# Designing a minibinder for a Leptospira PIN domain protein

A glutamate sits beside a stretch of aromatic and aliphatic side chains on our target, a PIN domain protein from Leptospira. The starting design, a helical minibinder of 67 residues, meets that negative charge with arginine and lysine and lays its first two helices across the neighboring surface. The structures here are all modeled, so read every effect on binding as a prediction rather than a measurement.

The target sequence is: MASKKKVFLDSDVIIDFLYSRPEGFEYSAQVFNLIELGKIQGYISSLIIWNIFYLLKKFLGHKEALNKVKSLRILINIISVDDKIIDLALDSNIRDFEDSIQYHVAKREGIRIFLTRNKKDYPKHDLSILNCEEFIKSLR

The starting binder is: MNIFALREMALKVPDEEYRKLSARVHMRLAEKSGDKEEYEFFKELYENPENAEEIYEKYKEEYEKLQ

In silico complex, binder last:
């Protein structure tokens, strides 16, 4: 029996879907469709869920932002960011500290496929760093 | 602050196939979280993606009546 693929979703992928942003919406919507159908398993960090809430609150207000975050929580798995991840991120040569946290969270959890629109600052040896278009096309 | 902002953004997706696909995901998310009003909006949008503006105005008007 084949195991389901596990994908880590960077914030920009989630925002492209939720905000219907034209530069990423077409393929991020397809990724979210596969997650909703149970064909793949989606993962984010606890830092990402806070960032999404913060952004949604500015648009929707507190109540509606919480409702959307509750919906996302049902759909995708949340990985904790603890002091060990912070230490790994601080010792890393990844330039952006937030990106360093996401990379090390995905790596520690064994999530080998990392979806992002902005690939340039990630090490590419340990994880497959893809945008949603590349990922969807790899499934045929 | 606009509580309909995500709905307004969803209306502007020009490709009806992707509008329909997105509406289905949002509908299912709302169903799982028990958000009945969000569910009904996205269900209707999913079933009638060509009527997106009409559907938006209908549910906005219904919301405003309850205020």

Each round mutates the current lead, the best binder so far, and is compared with it. Mutated residues always belong to the binder, and target residues are identified as such.

1. What happens with Leu6 to Val and Tyr18 to Lys? Leu6, in the first helix, rests against target Tyr19, Leu56 and Leu60, while Tyr18, in the second, hydrogen bonds to target Glu26 and Gln30. The pair ranks worse. The model cannot place this binder reliably, so its contacts are unknown, though valine may be too short to fill leucine's place.

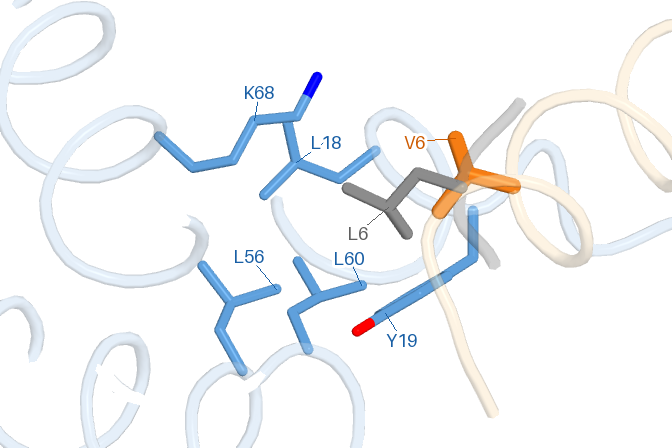
Leu6 to Val, with the old side chain in gray, the new one in orange, and target residues including Tyr19, Leu56 and Leu60 in blue. Only one of the repeated predictions is pictured each time, with dashes for its possible hydrogen bonds; the text counts only contacts that most of the models share.

2. How about Ala5 to His with Glu38 to Tyr? Ala5, in the first helix, touches target Phe59, and Glu38, in the third, forms a salt bridge with target Lys68. This variant is inferior by the score, and its placement is uncertain. Tyrosine gives up the negative charge, and histidine may crowd a spot that fits alanine.

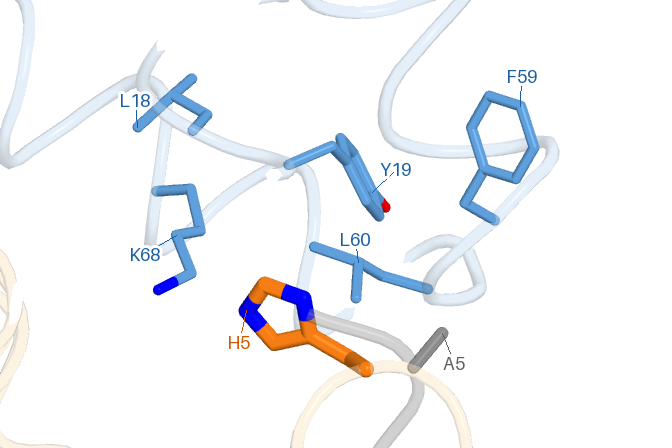
Ala5 to His, near target Tyr19, Phe59 and Leu60.

3. What does Leu6 to Asp do alone? The leucine lies among target Tyr19, Leu56 and Leu60. The mutant ranks worse. No dependable structure emerges, but a carboxylate is costly to strip of water and probably suits this oily patch poorly.

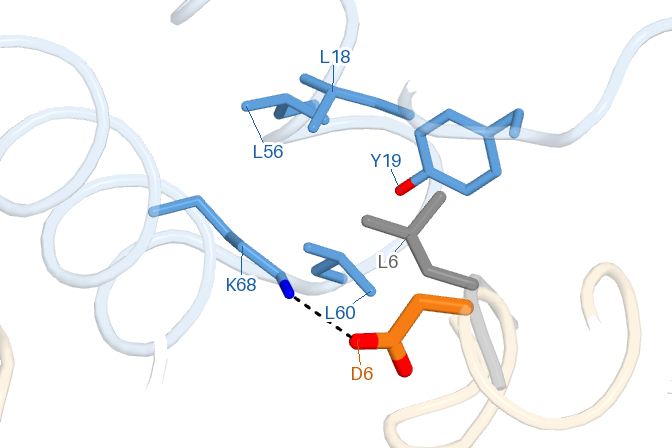
Leu6 to Asp, among target Tyr19, Leu56 and Leu60.

4. What follows from Lys32 to Arg and Glu38 to Asp? Lys32, in the second helix, pairs with target Glu36 and leans on target Ile74, while Glu38 pairs with target Lys68. The ranking is about the same, so the current lead stays. Those contacts survive, and arginine adds a hydrogen bond to the backbone of target Glu36. Charge may matter more here than exact shape.

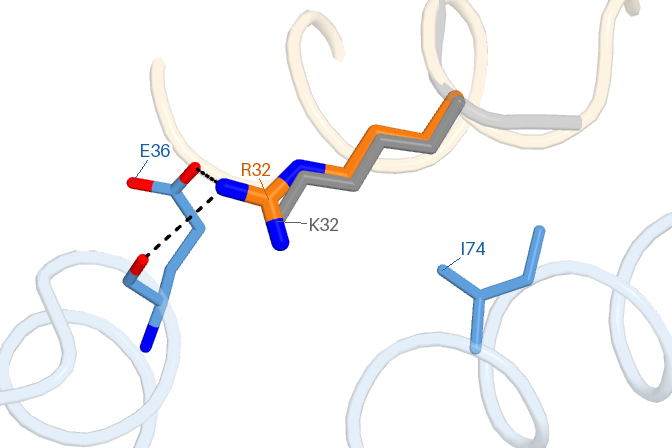
Lys32 to Arg, beside target Glu36 and Ile74.

5. How do Leu21 to Glu and Leu29 to Asn fare? Both are in the second helix, Leu21 against target Ala29, Gln30 and Asn33, and Leu29 against target Ser71 and Leu75. The design ranks far worse and has no trustworthy placement. Lost hydrophobic packing is a plausible cause, though the two effects cannot be separated.

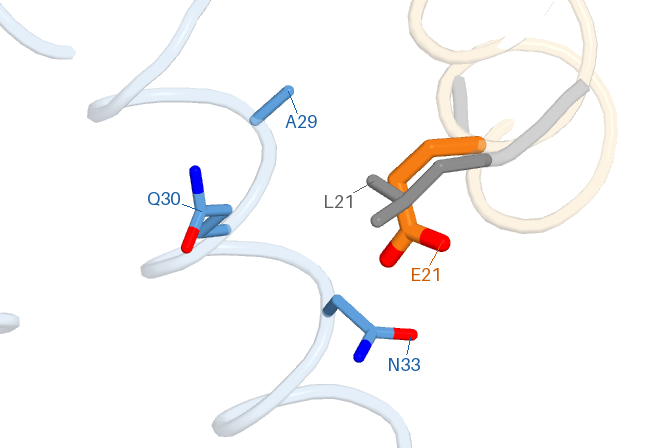
Leu21 to Glu, overlaid on the earlier design's pose, with target Ala29, Gln30 and Asn33.

6. What about Asn2 to Val with Leu21 to Asn? Asn2, in the opening loop, shares a backbone hydrogen bond with target Phe59, and Leu21 covers target Ala29, Gln30 and Asn33. By the score, the result is inferior. Its geometry is unresolved, but asparagine may cover that surface less well than leucine.

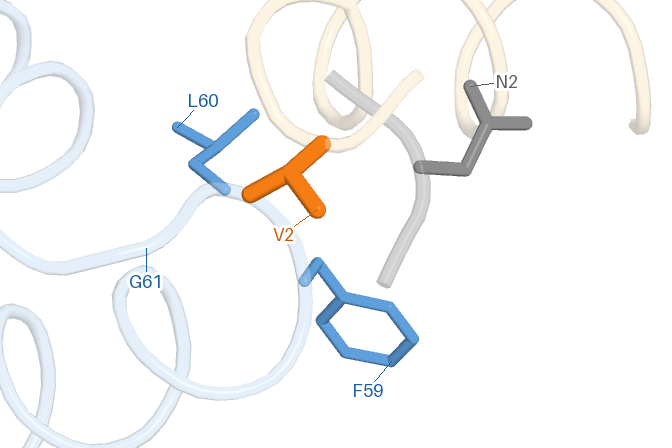
Asn2 to Val, near target Phe59, Leu60 and Gly61.

7. Where do Ala10 to Val and Tyr18 to Lys take the design? Ala10, in the first helix, only grazes target Ser20, while Tyr18 lies against target Glu26 and Gln30 and hydrogen bonds to them. The variant ranks worse, with no reliable arrangement. Flexible lysine may be a poor substitute for the ring's packing, although both of its appearances include another mutation.

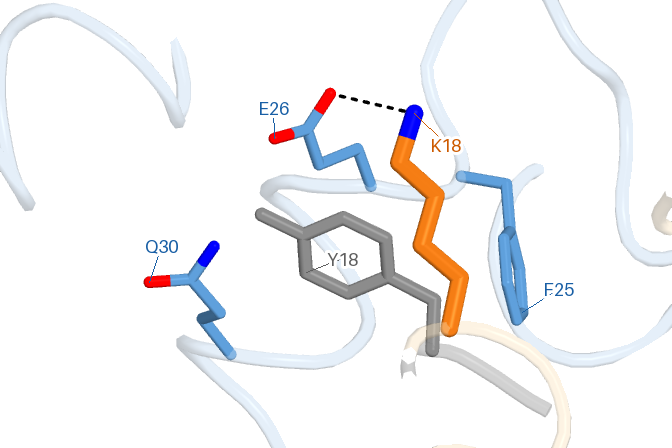
Tyr18 to Lys, with target Phe25, Glu26 and Gln30.

8. What is the effect of Leu21 to Phe? The leucine sits on target Ala29, between target Gln30 and Asn33. This single mutation is inferior by the score. The model settles on no clear complex, but hydrophobicity alone seems insufficient here, perhaps because the rigid ring is too bulky.

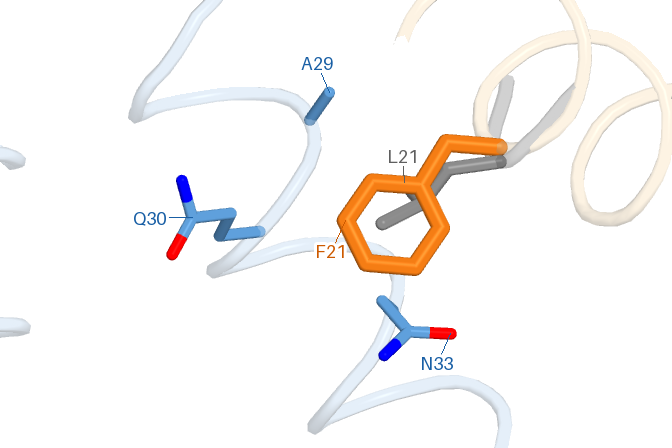
Leu21 to Phe, facing target Ala29, Gln30 and Asn33.

9. What comes of Asn2 to Ser and Leu29 to Met? Asn2 has its backbone bond to target Phe59, and Leu29 contacts target Ser71 and Leu75. The pair ranks far better and becomes the current lead. Met29 keeps those contacts and reaches target Leu72, while Ser2 loses the bond and just brushes target Phe59 and Leu60. Binder Met1 shifts onto target Phe59, and binder His26 picks up target Leu18. A more adaptable side chain at 29, a rearranged loop, or both could be responsible.

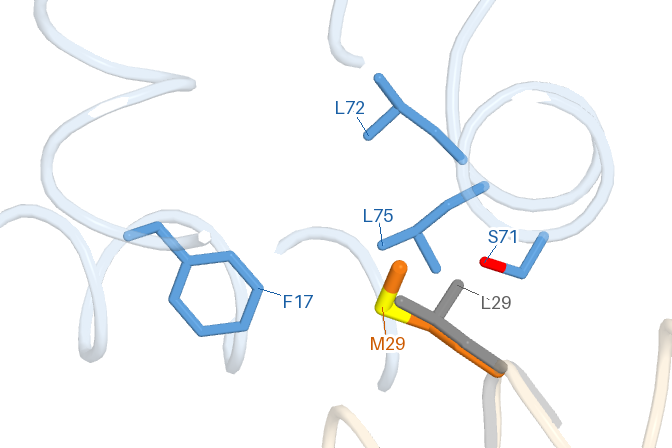
Leu29 to Met, with target Ser71, Leu72 and Leu75.

10. How does the design take Leu6 to Tyr and Ser22 to Asp? Leu6 now nestles against target Tyr19, Phe59 and Leu60, and Ser22, in the second helix, against target Phe25. It ranks far worse, and the complex cannot be modeled with confidence. Tyrosine may overfill its space, while aspartate would put a charge against an aromatic ring.

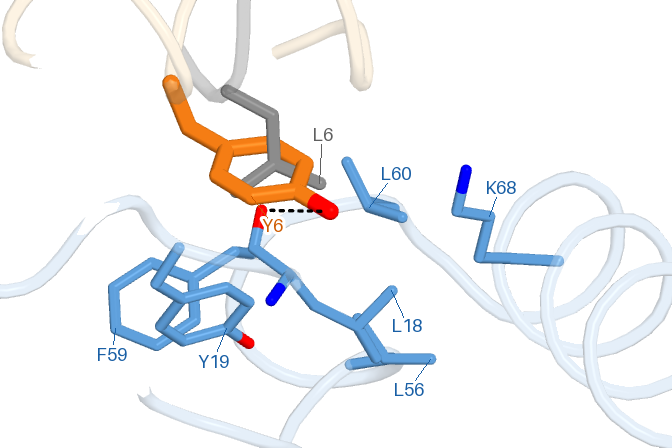
Leu6 to Tyr, among target Tyr19, Phe59 and Leu60.

11. What do Ser22 to Ala and Met29 to Leu bring? Ser22 touches target Phe25, and Met29 spans target Ser71, Leu72 and Leu75. The outcome is far inferior by the score, with no dependable contacts to inspect. Branched leucine may fit less well than methionine, or the serine hydroxyl may matter.

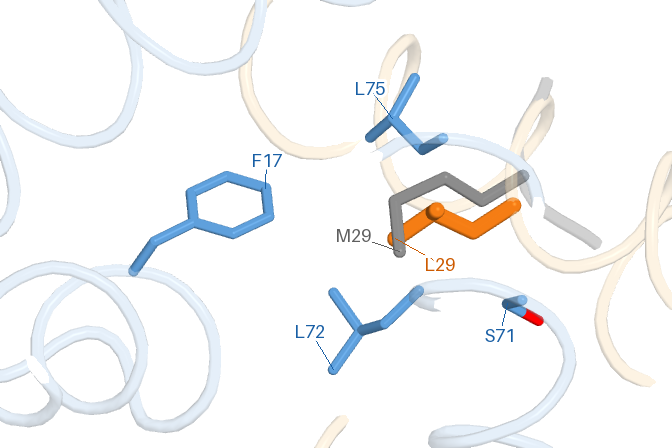
Met29 to Leu, with target Ser71, Leu72 and Leu75.

12. And His26 to Met with Met29 to Tyr? His26, in the second helix, lies on target Phe17 and Leu18, a turn away from where Met29 meets target Ser71, Leu72 and Leu75. This combination ranks far worse. Its position on the target is uncertain, but a large ring at 29 could crowd the interface, and losing histidine could add to the cost.

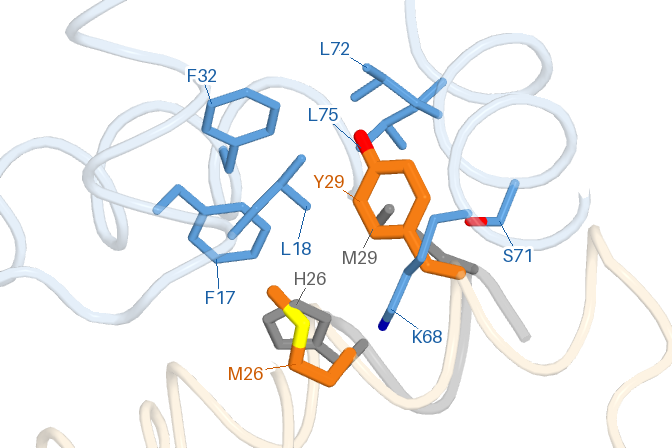
Met29 to Tyr and His26 to Met, overlaid on the earlier design's pose, with target Phe17, Leu18, Leu72 and Leu75.

13. What results from Ile3 to Val and Met29 to Ser? Ile3, in the first helix, contacts target Leu60, and Met29 covers target Ser71, Leu72 and Leu75. The variant ranks about level and is not kept. Val3 hardly reaches target Leu60, and Ser29 retains target Ser71 and Leu75 but loses Leu72. New contacts may compensate: binder Val25 meets target Leu75, binder Arg28 pairs with target Glu36, and binder Ser33 hydrogen bonds to target Ser71.

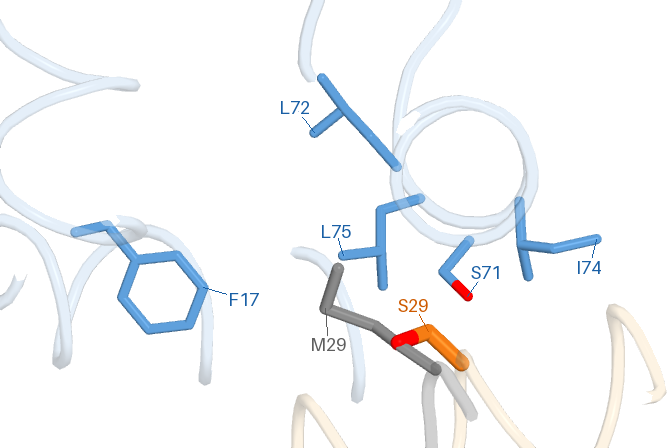
Met29 to Ser, with target Ser71, Leu72 and Leu75.

14. How does His26 to Ile fare? The histidine rests on target Phe17 and Leu18. The mutant ranks worse. Isoleucine keeps only target Phe17, suggesting that a branched aliphatic side chain cannot stand in for the flat, polar ring.

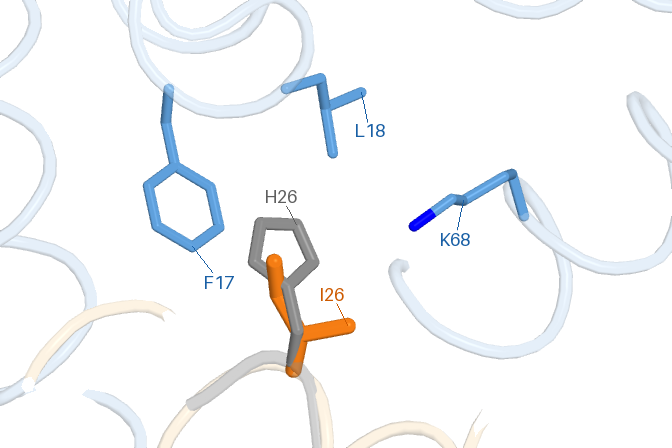
His26 to Ile, near target Phe17, Leu18 and Lys68.

15. What about His26 to Phe? Again, the starting contacts are target Phe17 and Leu18. The design is inferior by the score. Phenylalanine keeps both, so local packing does not explain the result. Histidine's size or polarity may matter, as may the salt bridge lost between binder Lys32 and target Glu36.

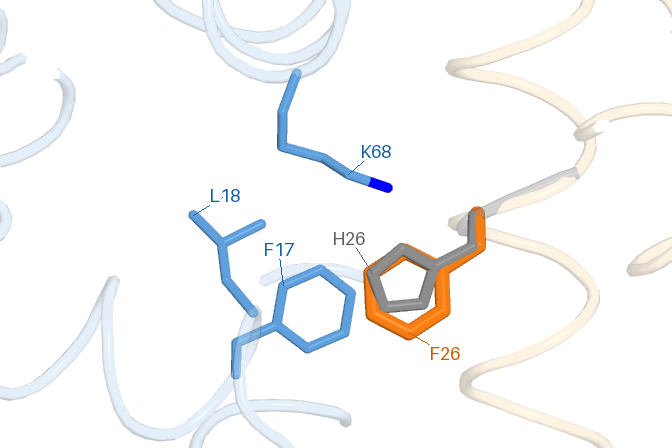
His26 to Phe, near target Phe17, Leu18 and Lys68.

16. What does Met1 to Gln do? The methionine, at the tip of the opening loop, leans on target Phe59. This mutation ranks better and joins the current lead. Glutamine only skims target Lys57, Lys58, Phe59 and Gly61, so added packing is an unlikely explanation. A polar residue may simply suit this chain end.

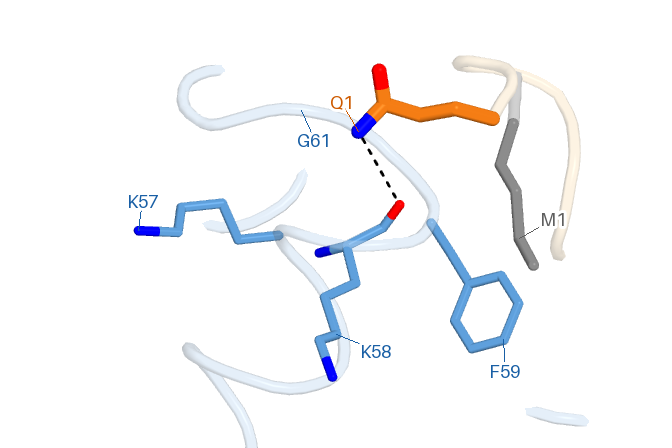
Met1 to Gln, beside target Lys57, Lys58, Phe59 and Gly61.

17. How do Val13 to Leu and Val25 to Met work out? Val13, in the loop between the first two helices, touches target Phe25. Val25, in the second helix, sits among target Phe17, Phe32 and Asn33. The pair ranks far worse. Leu13 adds target Ser20 and Met25 adds target Glu36, but binder Tyr18 and Leu21 both lose target Gln30. The extra bulk may nudge the second helix out of place.

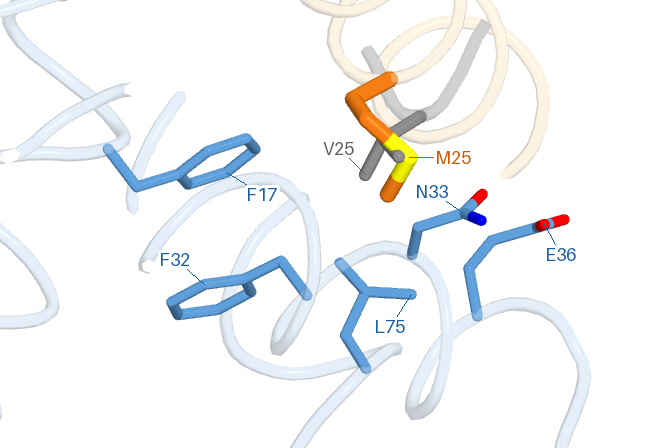
Val25 to Met, among target Phe17, Phe32, Asn33 and Glu36.

18. What happens with Ala10 to Leu and Tyr18 to Leu? Ala10 scarcely meets target Ser20, while Tyr18 contacts target Phe25 and hydrogen bonds to target Glu26 and Gln30. The result is superior by the score, and both mutations carry forward. Leu10 now reaches target Phe25, and binder Leu18 touches target Phe25 and Glu26 without the hydrogen bonds. Enclosing the target's ring in hydrophobic side chains may outweigh that loss, though neither mutation is tested alone.

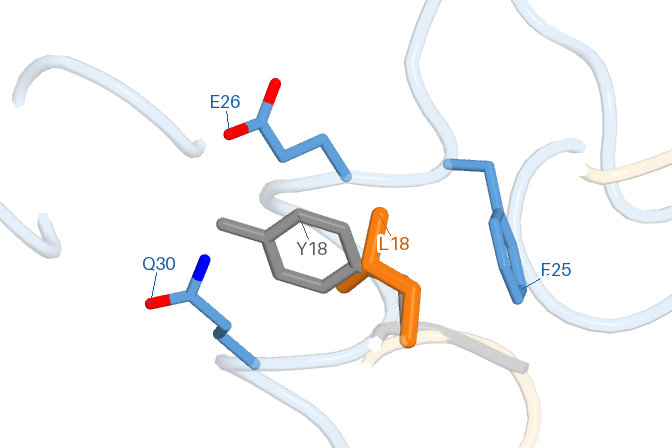
Tyr18 to Leu, with target Phe25, Glu26 and Gln30.

19. What comes of Gln1 to Met and Ser22 to His? Gln1 lightly brushes target Lys58, Phe59 and Leu60, and Ser22 lies against target Phe25. The variant ranks far worse. Met1 returns to target Phe59 and His22 adds target Phe17, but binder Leu10 loses target Phe25 and binder Met29 loses target Leu72. Histidine may act as a wedge, and undoing round 16 probably costs something too.

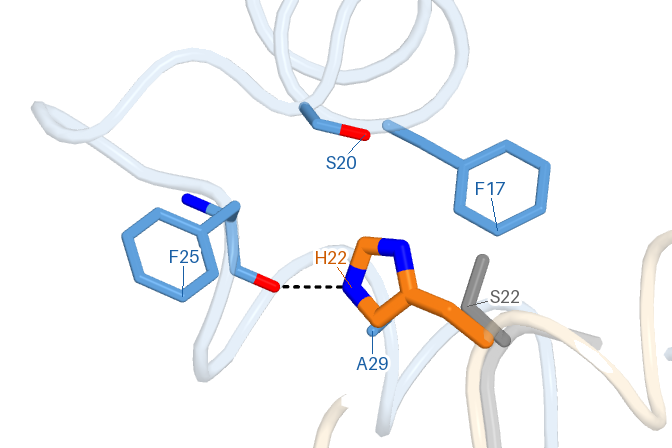
Ser22 to His, near target Phe17 and Phe25.

The best design overall comes from round 18 and ranks far better than the start. It carries Met1 to Gln, Asn2 to Ser, Ala10 to Leu, Tyr18 to Leu and Leu29 to Met, and its interface is predicted with confidence.

Its sequence is: QSIFALREMLLKVPDEELRKLSARVHMRMAEKSGDKEEYEFFKELYENPENAEEIYEKYKEEYEKLQ

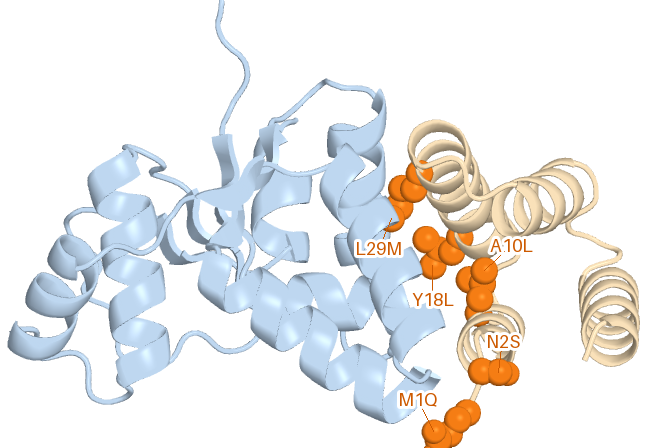
The whole final complex, with the target in pale blue, the binder in pale orange, and side chains that differ from the start as orange spheres.

So what does this target want? The predictions favor moderately sized hydrophobic side chains around its aromatic rings. Binder Ala5, Leu6 and Met9 cover the patch formed by target Tyr19, Phe59 and Leu60, while binder Leu10, Val13 and Leu18 gather around target Phe25 alongside the small Ser22. Along the second helix, they favor leucine at 21, compact valine at 25 and histidine at 26. Methionine at 29 reaches target Leu72, though serine there ranks similarly when paired with Val3. At the binder's first position, glutamine is preferred to methionine.

Around this core, the favored design matches charges. Binder Arg24, Arg28 and Lys32 face target Glu36, and binder Glu38 faces target Lys68, with same-charge swaps tolerated at 32 and 38.

The clearest things to avoid, each tested alone, are aspartate at binder position 6, phenylalanine at 21, and isoleucine or phenylalanine at 26. Paired mutations also caution against lysine at 18, polar residues at 21, replacing Ser22, and extra bulk at 6, 25 or 29. Above all, the predictions favor side chains that fit their space without displacing their neighbors from the target's hydrophobic patches.